Interviewer: Which surface of the biofilm growth-associated repressor does this antibody Fv cover?

The target sequence is: MKQATDFKLDPMDAAATEAAELLKALSNPGRLRILCALVPGEMSVGDLETALGASQSYVSGQLLRLRNEGLVSCTRDGRNIRYHLADPRVRPLLERIYDIFCPVP

The starting design is: VH: QVQLQESGAGLVKPSETLSLTCGVAGGSIGGYPWSWIRQPPGKGLEWIGEIFPNGFTYYNPSLKSRVTISVDTSKSQFSLKLSSVTAADTAVYYCARPKGPSPFSHLFGYWGQGTLVTVSS VL: DIQMTQSPSILSASVGDRVTITCRASQSIYGYLAWYQQKPGKAPTLVIYDATKLQSGVPSRFSGTESGTEFTLTISSLQPDDFATYYCQQYYSTPVTFGQGTKLEIK

A model of the two together, with the target as the first chain:
């Protein structure tokens, strides 16, 4: 016989804070666009300026925020700094967001 | 349904430029990245690179200095140029598109028939 | 670059056999793995995606598994149409890379 003491916490309840923090990091159009641009591969700040049509200062500021959140990382290739996705949860979320908001005709 | 067809010269001399075109029929060229993939005879597959509808490209670092991929949306075509070829560039060349509507995936659901390009003097 | 190591290089088997092909990634790829089948003179065709999901139109005798960086393709009862070369591919990061292939031959 099952009893009330056998009740397990909902897995979403335990994960809710972590999920909410990740969603906050994604809740900016500029950061979303940067993350989407990094899905195919690494990019420099200059590459991201071109892809987004945005200033160096804007892109650099958003990259700092994303790096502080652990969502992107960078590597040095000589004088170039190239950014890449660092959190494996990001790509599946972006793909779902894309499927919902950007359906193909 | 989308159909891909490679075309171009099947024989290229060493040190010259390999040039191929992929025609896209039965679907829109916009909204998807388009890839080139090659396979040397009797060997495995190597991704060459891709182009997005906005013209942005990613290339395999092993080939980056020699490869150019371009798109002509008005003709529903995209192309490959590989400069300074050697015998090591002899391969079947495939064009490819992602499986689903998501442009983020390098999961190749649609392939051309492939075209053999031989590099020989 | 992420290296994909495929084994065995050649597998000899009979119709009706259960066969398993293994692919190992040099680092975590988080389930972004595909299996392709290629017959001589033809382009590859997608069999399994996301490590374990069966592509539409592919027979249910094909299945995939994932454990850490090790991935398998299993054919539960080999049919004549299944003799081909199989490639794994990671699509977690660029350059996307393929295993060297496994040729499945009739014994």
């Amino acid at each position: 016989m099952k009893q009330a003491t056998d009740f397990k916490l909902d897995p979403m309840d335990a994960a809710a804070t972590e999920a909410a923090e990740l969603l906050k990091a994604l809740s900016n159009p500029g950061r979303l666009r940067i993350l989407c641009a990094l899905v195919p591969g690494e990019m420099s700040v200059g590459d991201l300026e071109t892809a987004l049509g945005a200033s160096q200062s804007y892109v650099s500021g958003q990259l700092l925020r994303l790096r502080n959140e652990g969502l992107v990382s960078c590597t040095r290739d000589g004088r170039n700094i190239r950014y890449h996705l660092a959190d494996p949860r990001v790509r599946p979320l972006l793909e779902r967001i894309y499927d919902i908001f950007c359906p193909v005709p | 349904q989308v159909q891909l067809q490679e075309s171009g010269a099947g024989l290229v001399k060493p040190s010259e430029t390999l040039s191929l075109t992929c025609g896209v029929a039965g679907g829109s060229i916009g909204g998807y990245p388009w890839s080139w993939i090659r396979q040397p005879p009797g060997k495995g597959l190597e991704w060459i690179g891709e182009i997005f509808p906005n013209g942005f490209t990613y290339y395999n670092p092993s080939l980056k200095s020699r490869v150019t991929i371009s798109v002509d949306t008005s003709k529903s075509q995209f192309s490959l140029k590989l400069s300074s070829v050697t015998a090591a560039d002899t391969a079947v060349y495939y064009c490819a598109r992602p499986k689903g509507p998501s442009p983020f995936s390098h999961l190749f659901g649609y392939w051309g028939q492939g075209t053999l390009v031989t590099v020989s003097s | 670059d992420i290296q994909m190591t495929q084994s065995p290089s050649i597998l000899s088997a009979s119709v009706g056999d259960r066969v398993t092909i293994t692919c190992r990634a040099s680092q975590s790829i988080y389930g972004y793995l595909a299996w392709y089948q290629q017959k001589p003179g033809k382009a590859p065709t997608l069999v399994i995606y996301d490590a374990t999901k069966l592509q539409s139109g592919v027979p249910s005798r094909f299945s995939g598994t994932e454990s850490g960086t090790e991935f398998t393709l299993t054919i539960s009862s080999l049919q004549p149409d299944d003799f081909a070369t199989y490639y794994c591919q990671q699509y977690y990061s660029t350059p996307v890379t393929f295993g060297q292939g496994t040729k499945l031959e009739i014994k």

Designer: It covers a patch of helices and adjoining loops, where prolines and other nonpolar side chains lie among charged ones. VH reaches the target's Cys36 to Asp47 stretch and its last helix and tail, while VL meets target Pro40, Pro88 and Arg91. Numbering runs sequentially along each chain. Every structure here, and every gain, loss or tie, is computed rather than measured.

Interviewer: What does VL Y91E do?

Designer: VL Tyr91, in CDR-L3, hydrogen-bonds through its backbone to target Arg91. The variant ranks about level with the start, which stays the best design so far. Glutamate keeps that bond and adds a salt bridge to the same arginine, but VH His106 loses contact with target Pro40. The gain and loss may offset each other.

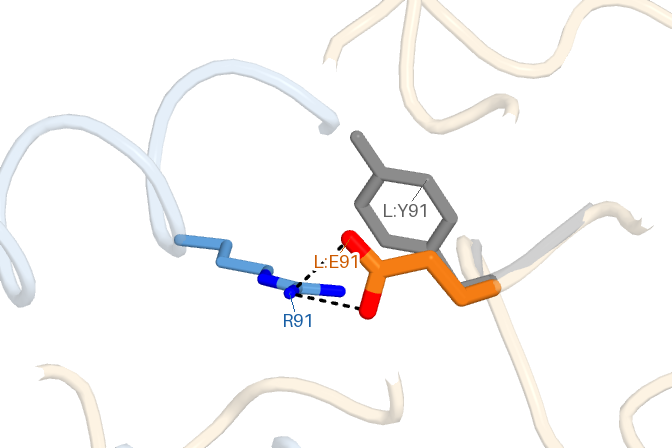
VL Y91E beside target Arg91, with the old side chain gray, the new one orange and the target blue. Dashes in these pictures mark polar contacts in a single prediction; some don't hold up in repeat predictions, and the text doesn't count them.

Interviewer: And VL T94Y, in the same loop?

Designer: VL Thr94 makes a hydrogen bond to the backbone of target Pro40. With tyrosine, the design ranks far worse, and the Fv cannot be placed reliably on the target. A long aromatic side chain probably cannot put its hydroxyl where the short threonine does.

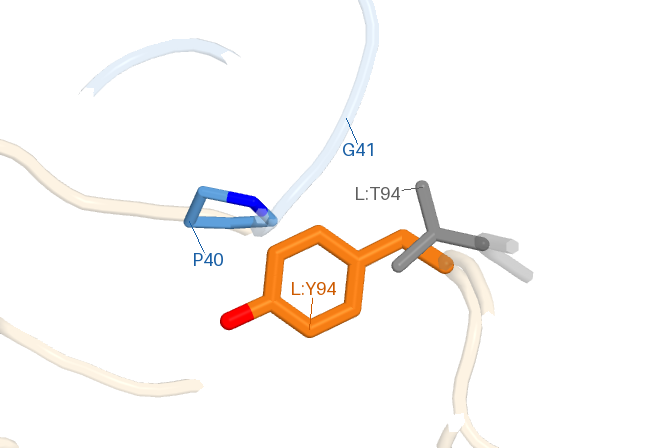
VL T94Y with target Pro40 and Gly41.

Interviewer: How does VL Y32K fare?

Designer: VL Tyr32, in CDR-L1, rests against target Arg91. Lysine is computed to be strongly unfavorable and leaves the arrangement of the complex uncertain. It removes a ring and would bring a positive charge near that arginine, either of which could explain the result.

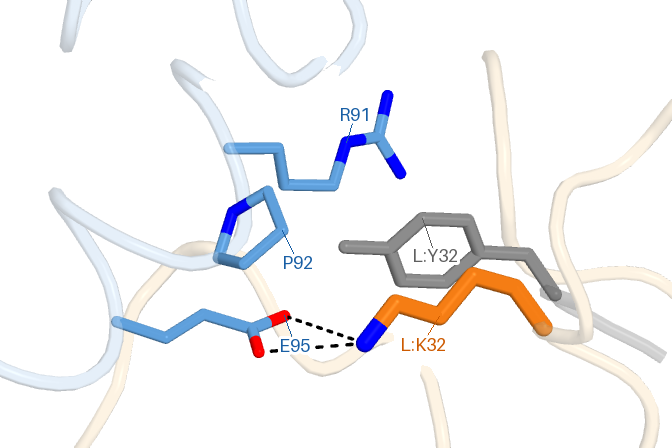
VL Y32K with target Arg91, Pro92 and Glu95.

Interviewer: What about VH S105W?

Designer: VH Ser105, in CDR-H3, only grazes target Arg91. This variant ranks far worse than the start. There is no dependable structure to inspect, but the likely trouble is too little room for tryptophan. A residue with little contact need not have empty space beside it.

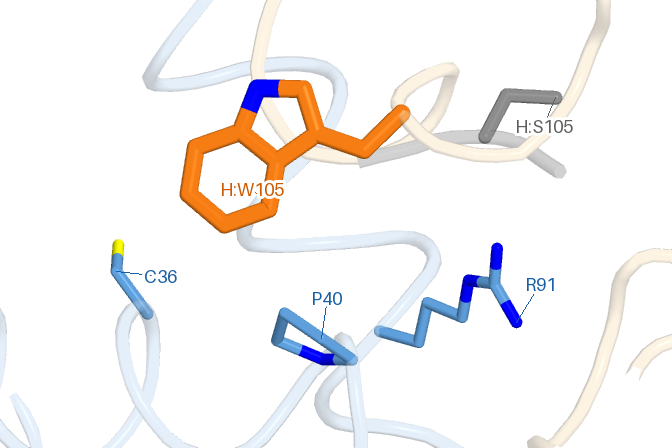
VH S105W with target Cys36, Pro40 and Arg91.

Interviewer: What happens with VH Y58D?

Designer: VH Tyr58, in CDR-H2, lies over target Pro40 and Gly41 and hydrogen-bonds to the backbone of target Ala37. Aspartate ranks far worse, with no clear docking geometry. A short, charged group is presumably a poor substitute for a ring covering that loop.

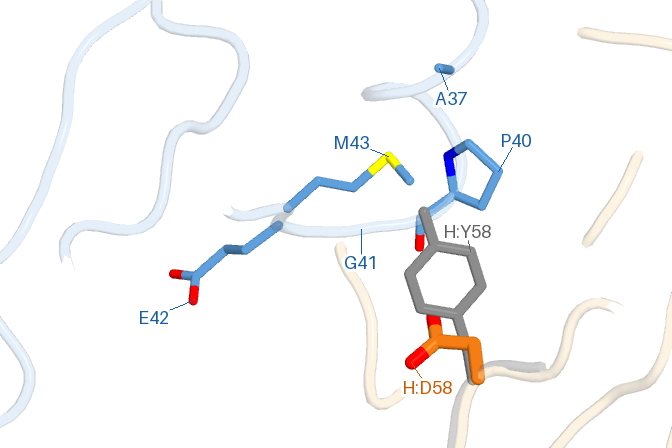
VH Y58D laid onto the earlier design's pose, with target Ala37, Pro40, Gly41, Glu42 and Met43.

Interviewer: And VL Y30E?

Designer: VL Tyr30, in CDR-L1, sits against target Pro88. The replacement is computed to be highly unfavorable, and its contacts cannot be read with confidence. Aromatic faces pair well with proline rings, and glutamate probably offers no comparable surface.

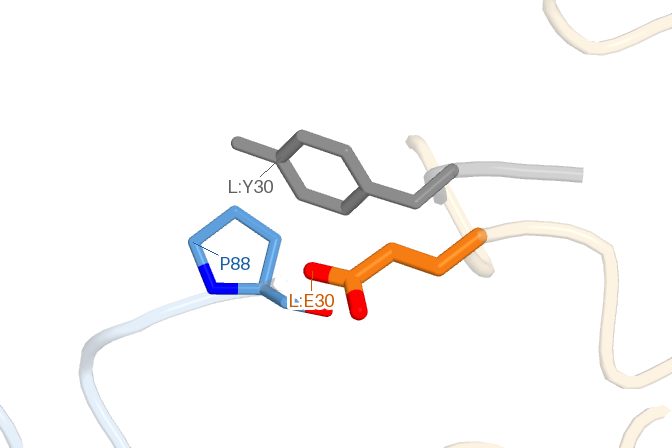
VL Y30E with target Pro88.

Interviewer: How does VH Y58A compare?

Designer: This takes away the tyrosine that meets target Ala37, Pro40 and Gly41 without introducing a charge. It ranks far worse than the start and gives no trustworthy placement. Since alanine and aspartate both fare badly, losing the tyrosine looks like a sufficient explanation.

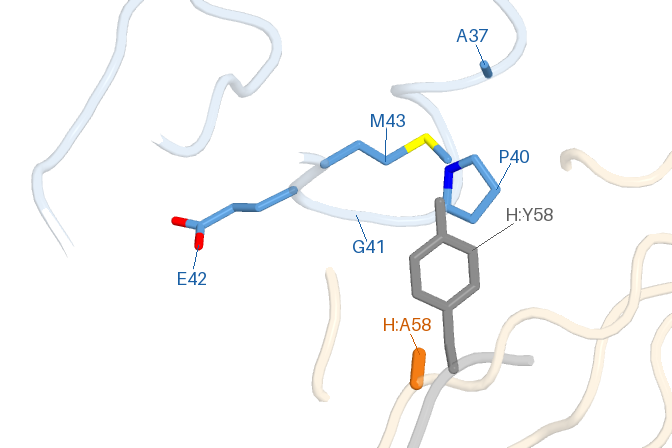
VH Y58A with target Ala37, Pro40, Gly41, Glu42 and Met43.

Interviewer: What does VH F104Y do?

Designer: VH Phe104, in CDR-H3, nestles among target Cys36, Val39, Leu94, Glu95 and Tyr98, with a backbone hydrogen bond to target Arg91. Tyrosine ranks far worse, and no convincing complex emerges. The only addition is a hydroxyl, which suggests that this largely nonpolar pocket lacks the room or a hydrogen-bond partner for it.

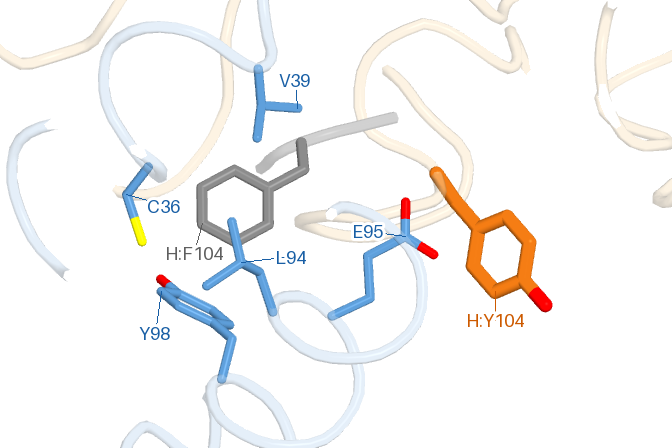
VH F104Y laid onto the earlier design's pose, with target Cys36, Val39, Leu94, Glu95 and Tyr98.

Interviewer: And VL Y32R?

Designer: Here arginine replaces the tyrosine lying against target Arg91. It is computed to be very unfavorable, with the Fv's position unresolved, so the start remains the best design so far. As with lysine, repulsion is plausible, but neither variant separates the added charge from the missing ring.

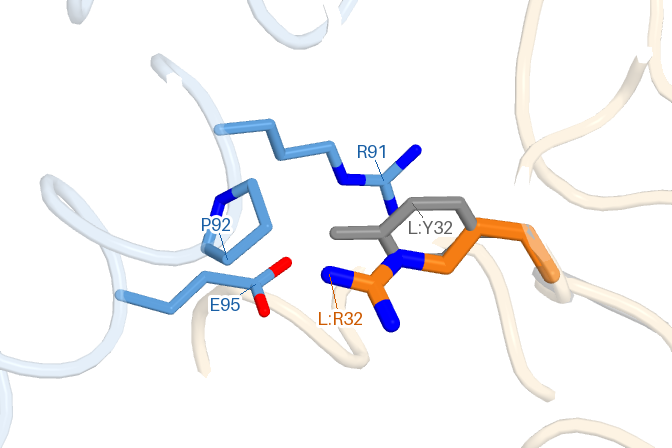
VL Y32R laid onto the earlier design's pose, with target Arg91, Pro92 and Glu95.

Interviewer: What about VH S105G?

Designer: This removes the serine side chain at the position that brushes target Arg91. The variant ranks better and becomes the best design so far. The glycine backbone hydrogen-bonds to target Arg91, while VL Tyr91 gives up its bond to that residue. VH Phe56 also gains contact with target Thr50 and Ala51, and VH Pro103 with target Cys36. Glycine's small size and flexibility may let the loop settle closer, which would also fit the tryptophan result.

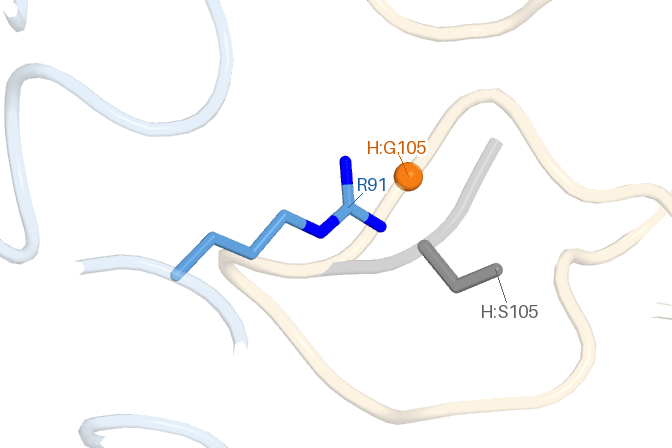
VH S105G with target Arg91.

Interviewer: With that glycine carried forward, how does VH Y58F fare?

Designer: In this background VH Tyr58 covers target Pro40 and Gly41, without the earlier hydrogen bond to target Ala37. Phenylalanine is computed to be roughly neutral, so tyrosine stays. The new ring keeps both contacts. Together with the aspartate and alanine variants, this suggests that the ring matters and the hydroxyl is dispensable, at least alongside VH Gly105.

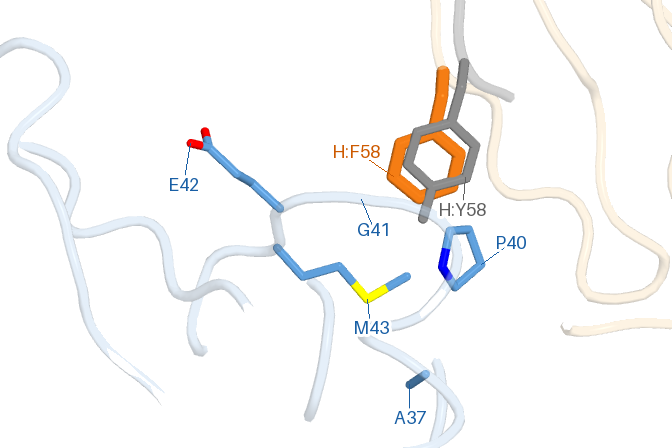
VH Y58F with target Ala37, Pro40, Gly41, Glu42 and Met43.

Interviewer: What happens with VH F104R?

Designer: VH Phe104 now touches target Val39, Arg91, Leu94, Glu95 and Tyr98. Arginine ranks worse than the best design so far. Of those contacts it keeps only Glu95, and it forms a salt bridge with target Asp99 while approaching the like charge of target Arg96. Neighboring CDR-H3 contacts rearrange, and VH Gly105 loses its hydrogen bond. The salt bridge apparently cannot repay the lost packing. As with tyrosine, a more polar side chain seems ill suited to the pocket.

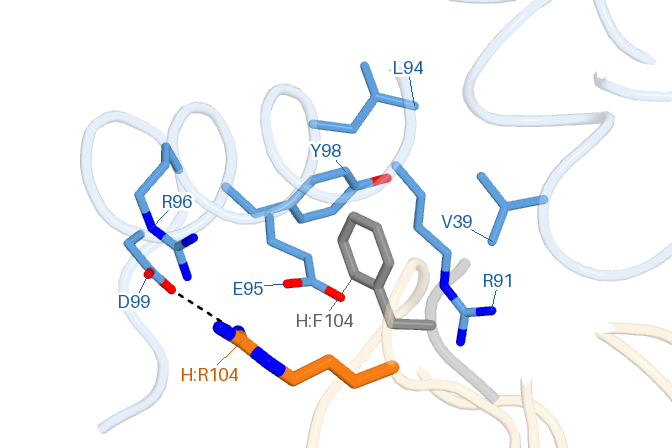
VH F104R with target Val39, Arg91, Leu94, Glu95, Arg96, Tyr98 and Asp99.

Interviewer: And VH G30F?

Designer: VH Gly30, in CDR-H1, has no consistent contact with the target. The replacement ranks far worse and yields no reliable model of the complex. Contacts do not explain this, though the loop's shape may depend on glycine.

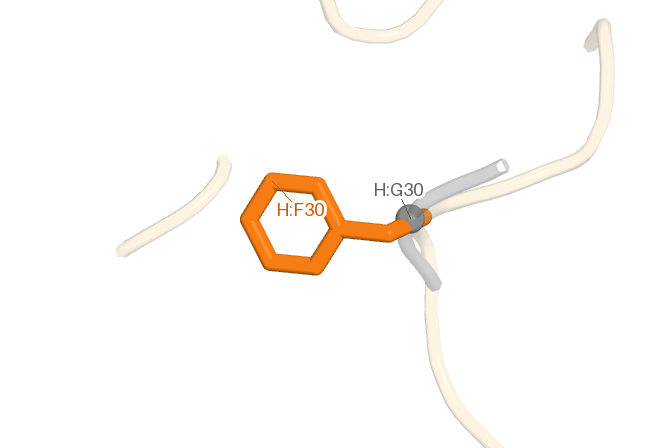
VH G30F, with no target residue near enough to be drawn.

Interviewer: What does VH P101R do?

Designer: VH Pro101, in CDR-H3, touches Val104 in the target's tail. Arginine is computed to be strongly favorable, and it joins VH Gly105 in the best design so far. It forms a salt bridge with target Asp99, hydrogen-bonds to the backbones of target Tyr98 and Pro103, and lies against target Tyr98 and Pro105. VH Tyr32 also gains contact with target Pro105. Arginine probably suits this spot because its long side chain carries several hydrogen-bond donors to the end of a helix, where an acidic residue and backbone carbonyls lie close together.

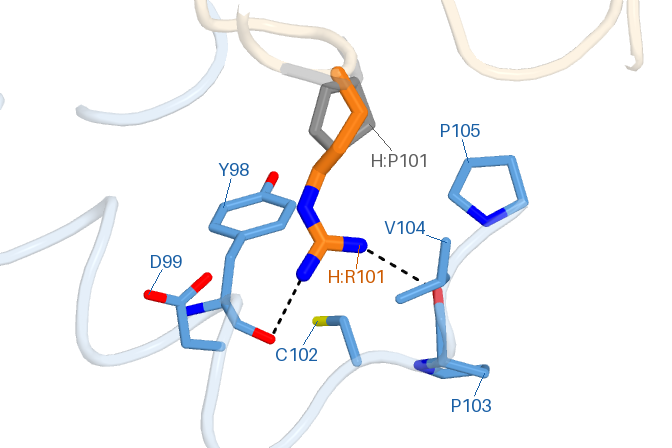
VH P101R with target Tyr98, Asp99, Cys102, Pro103, Val104 and Pro105.

Interviewer: How does VH F56K fare?

Designer: VH Phe56, in CDR-H2, spreads across target Met43, Asp47, Thr50 and Ala51. Lysine ranks worse and is not kept. It still touches target Met43 and makes a salt bridge with target Asp47, but loses the other contacts and comes near the positive charge of target Arg82. Elsewhere, VL Tyr91 regains its bond to target Arg91, while VH Pro103 leaves target Cys36 and VL Tyr32 loses a hydrogen bond to the backbone of target Pro88. Broad coverage by a ring seems worth more here than a charge pair.

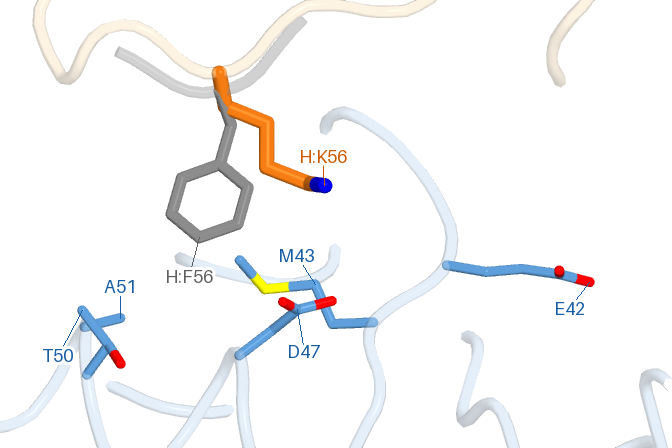
VH F56K with target Glu42, Met43, Asp47, Thr50 and Ala51.

Interviewer: Which design ranks best overall?

Designer: The one carrying VH P101R/S105G, with VL unchanged. It ranks far better than the start, and its interface is predicted with moderate confidence.

Its sequence is: VH: QVQLQESGAGLVKPSETLSLTCGVAGGSIGGYPWSWIRQPPGKGLEWIGEIFPNGFTYYNPSLKSRVTISVDTSKSQFSLKLSSVTAADTAVYYCARPKGRSPFGHLFGYWGQGTLVTVSS VL: DIQMTQSPSILSASVGDRVTITCRASQSIYGYLAWYQQKPGKAPTLVIYDATKLQSGVPSRFSGTESGTEFTLTISSLQPDDFATYYCQQYYSTPVTFGQGTKLEIK

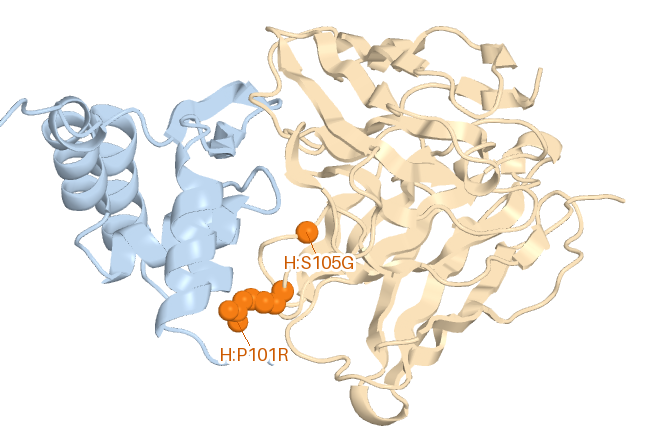
The whole final complex, with the target pale blue, the binder pale orange and VH P101R/S105G as orange spheres.

Interviewer: So what does this target want from a binder?

Designer: The predictions favor a CDR-H3 with three features. VH Phe104 fills the pocket lined by target Val39, Leu94 and Tyr98. VH Gly105 offers its backbone to target Arg91. VH Arg101 reaches target Asp99 and the nearby backbone.

Around that loop, they favor aromatic rings: VH Phe56 over target Met43 and the adjacent helix, tyrosine or phenylalanine at VH position 58 over target Pro40 and Gly41, VL Tyr30 on target Pro88, and VL Tyr32 on target Arg91.

They argue against bulky replacements at VH positions 30 and 105 and VL position 94, against a hydroxyl on VH Phe104, and against trading any of these rings for a charge. A new salt bridge alone is no guarantee of a better rank, and the one favored here comes with added packing and hydrogen bonds while leaving the rings in place.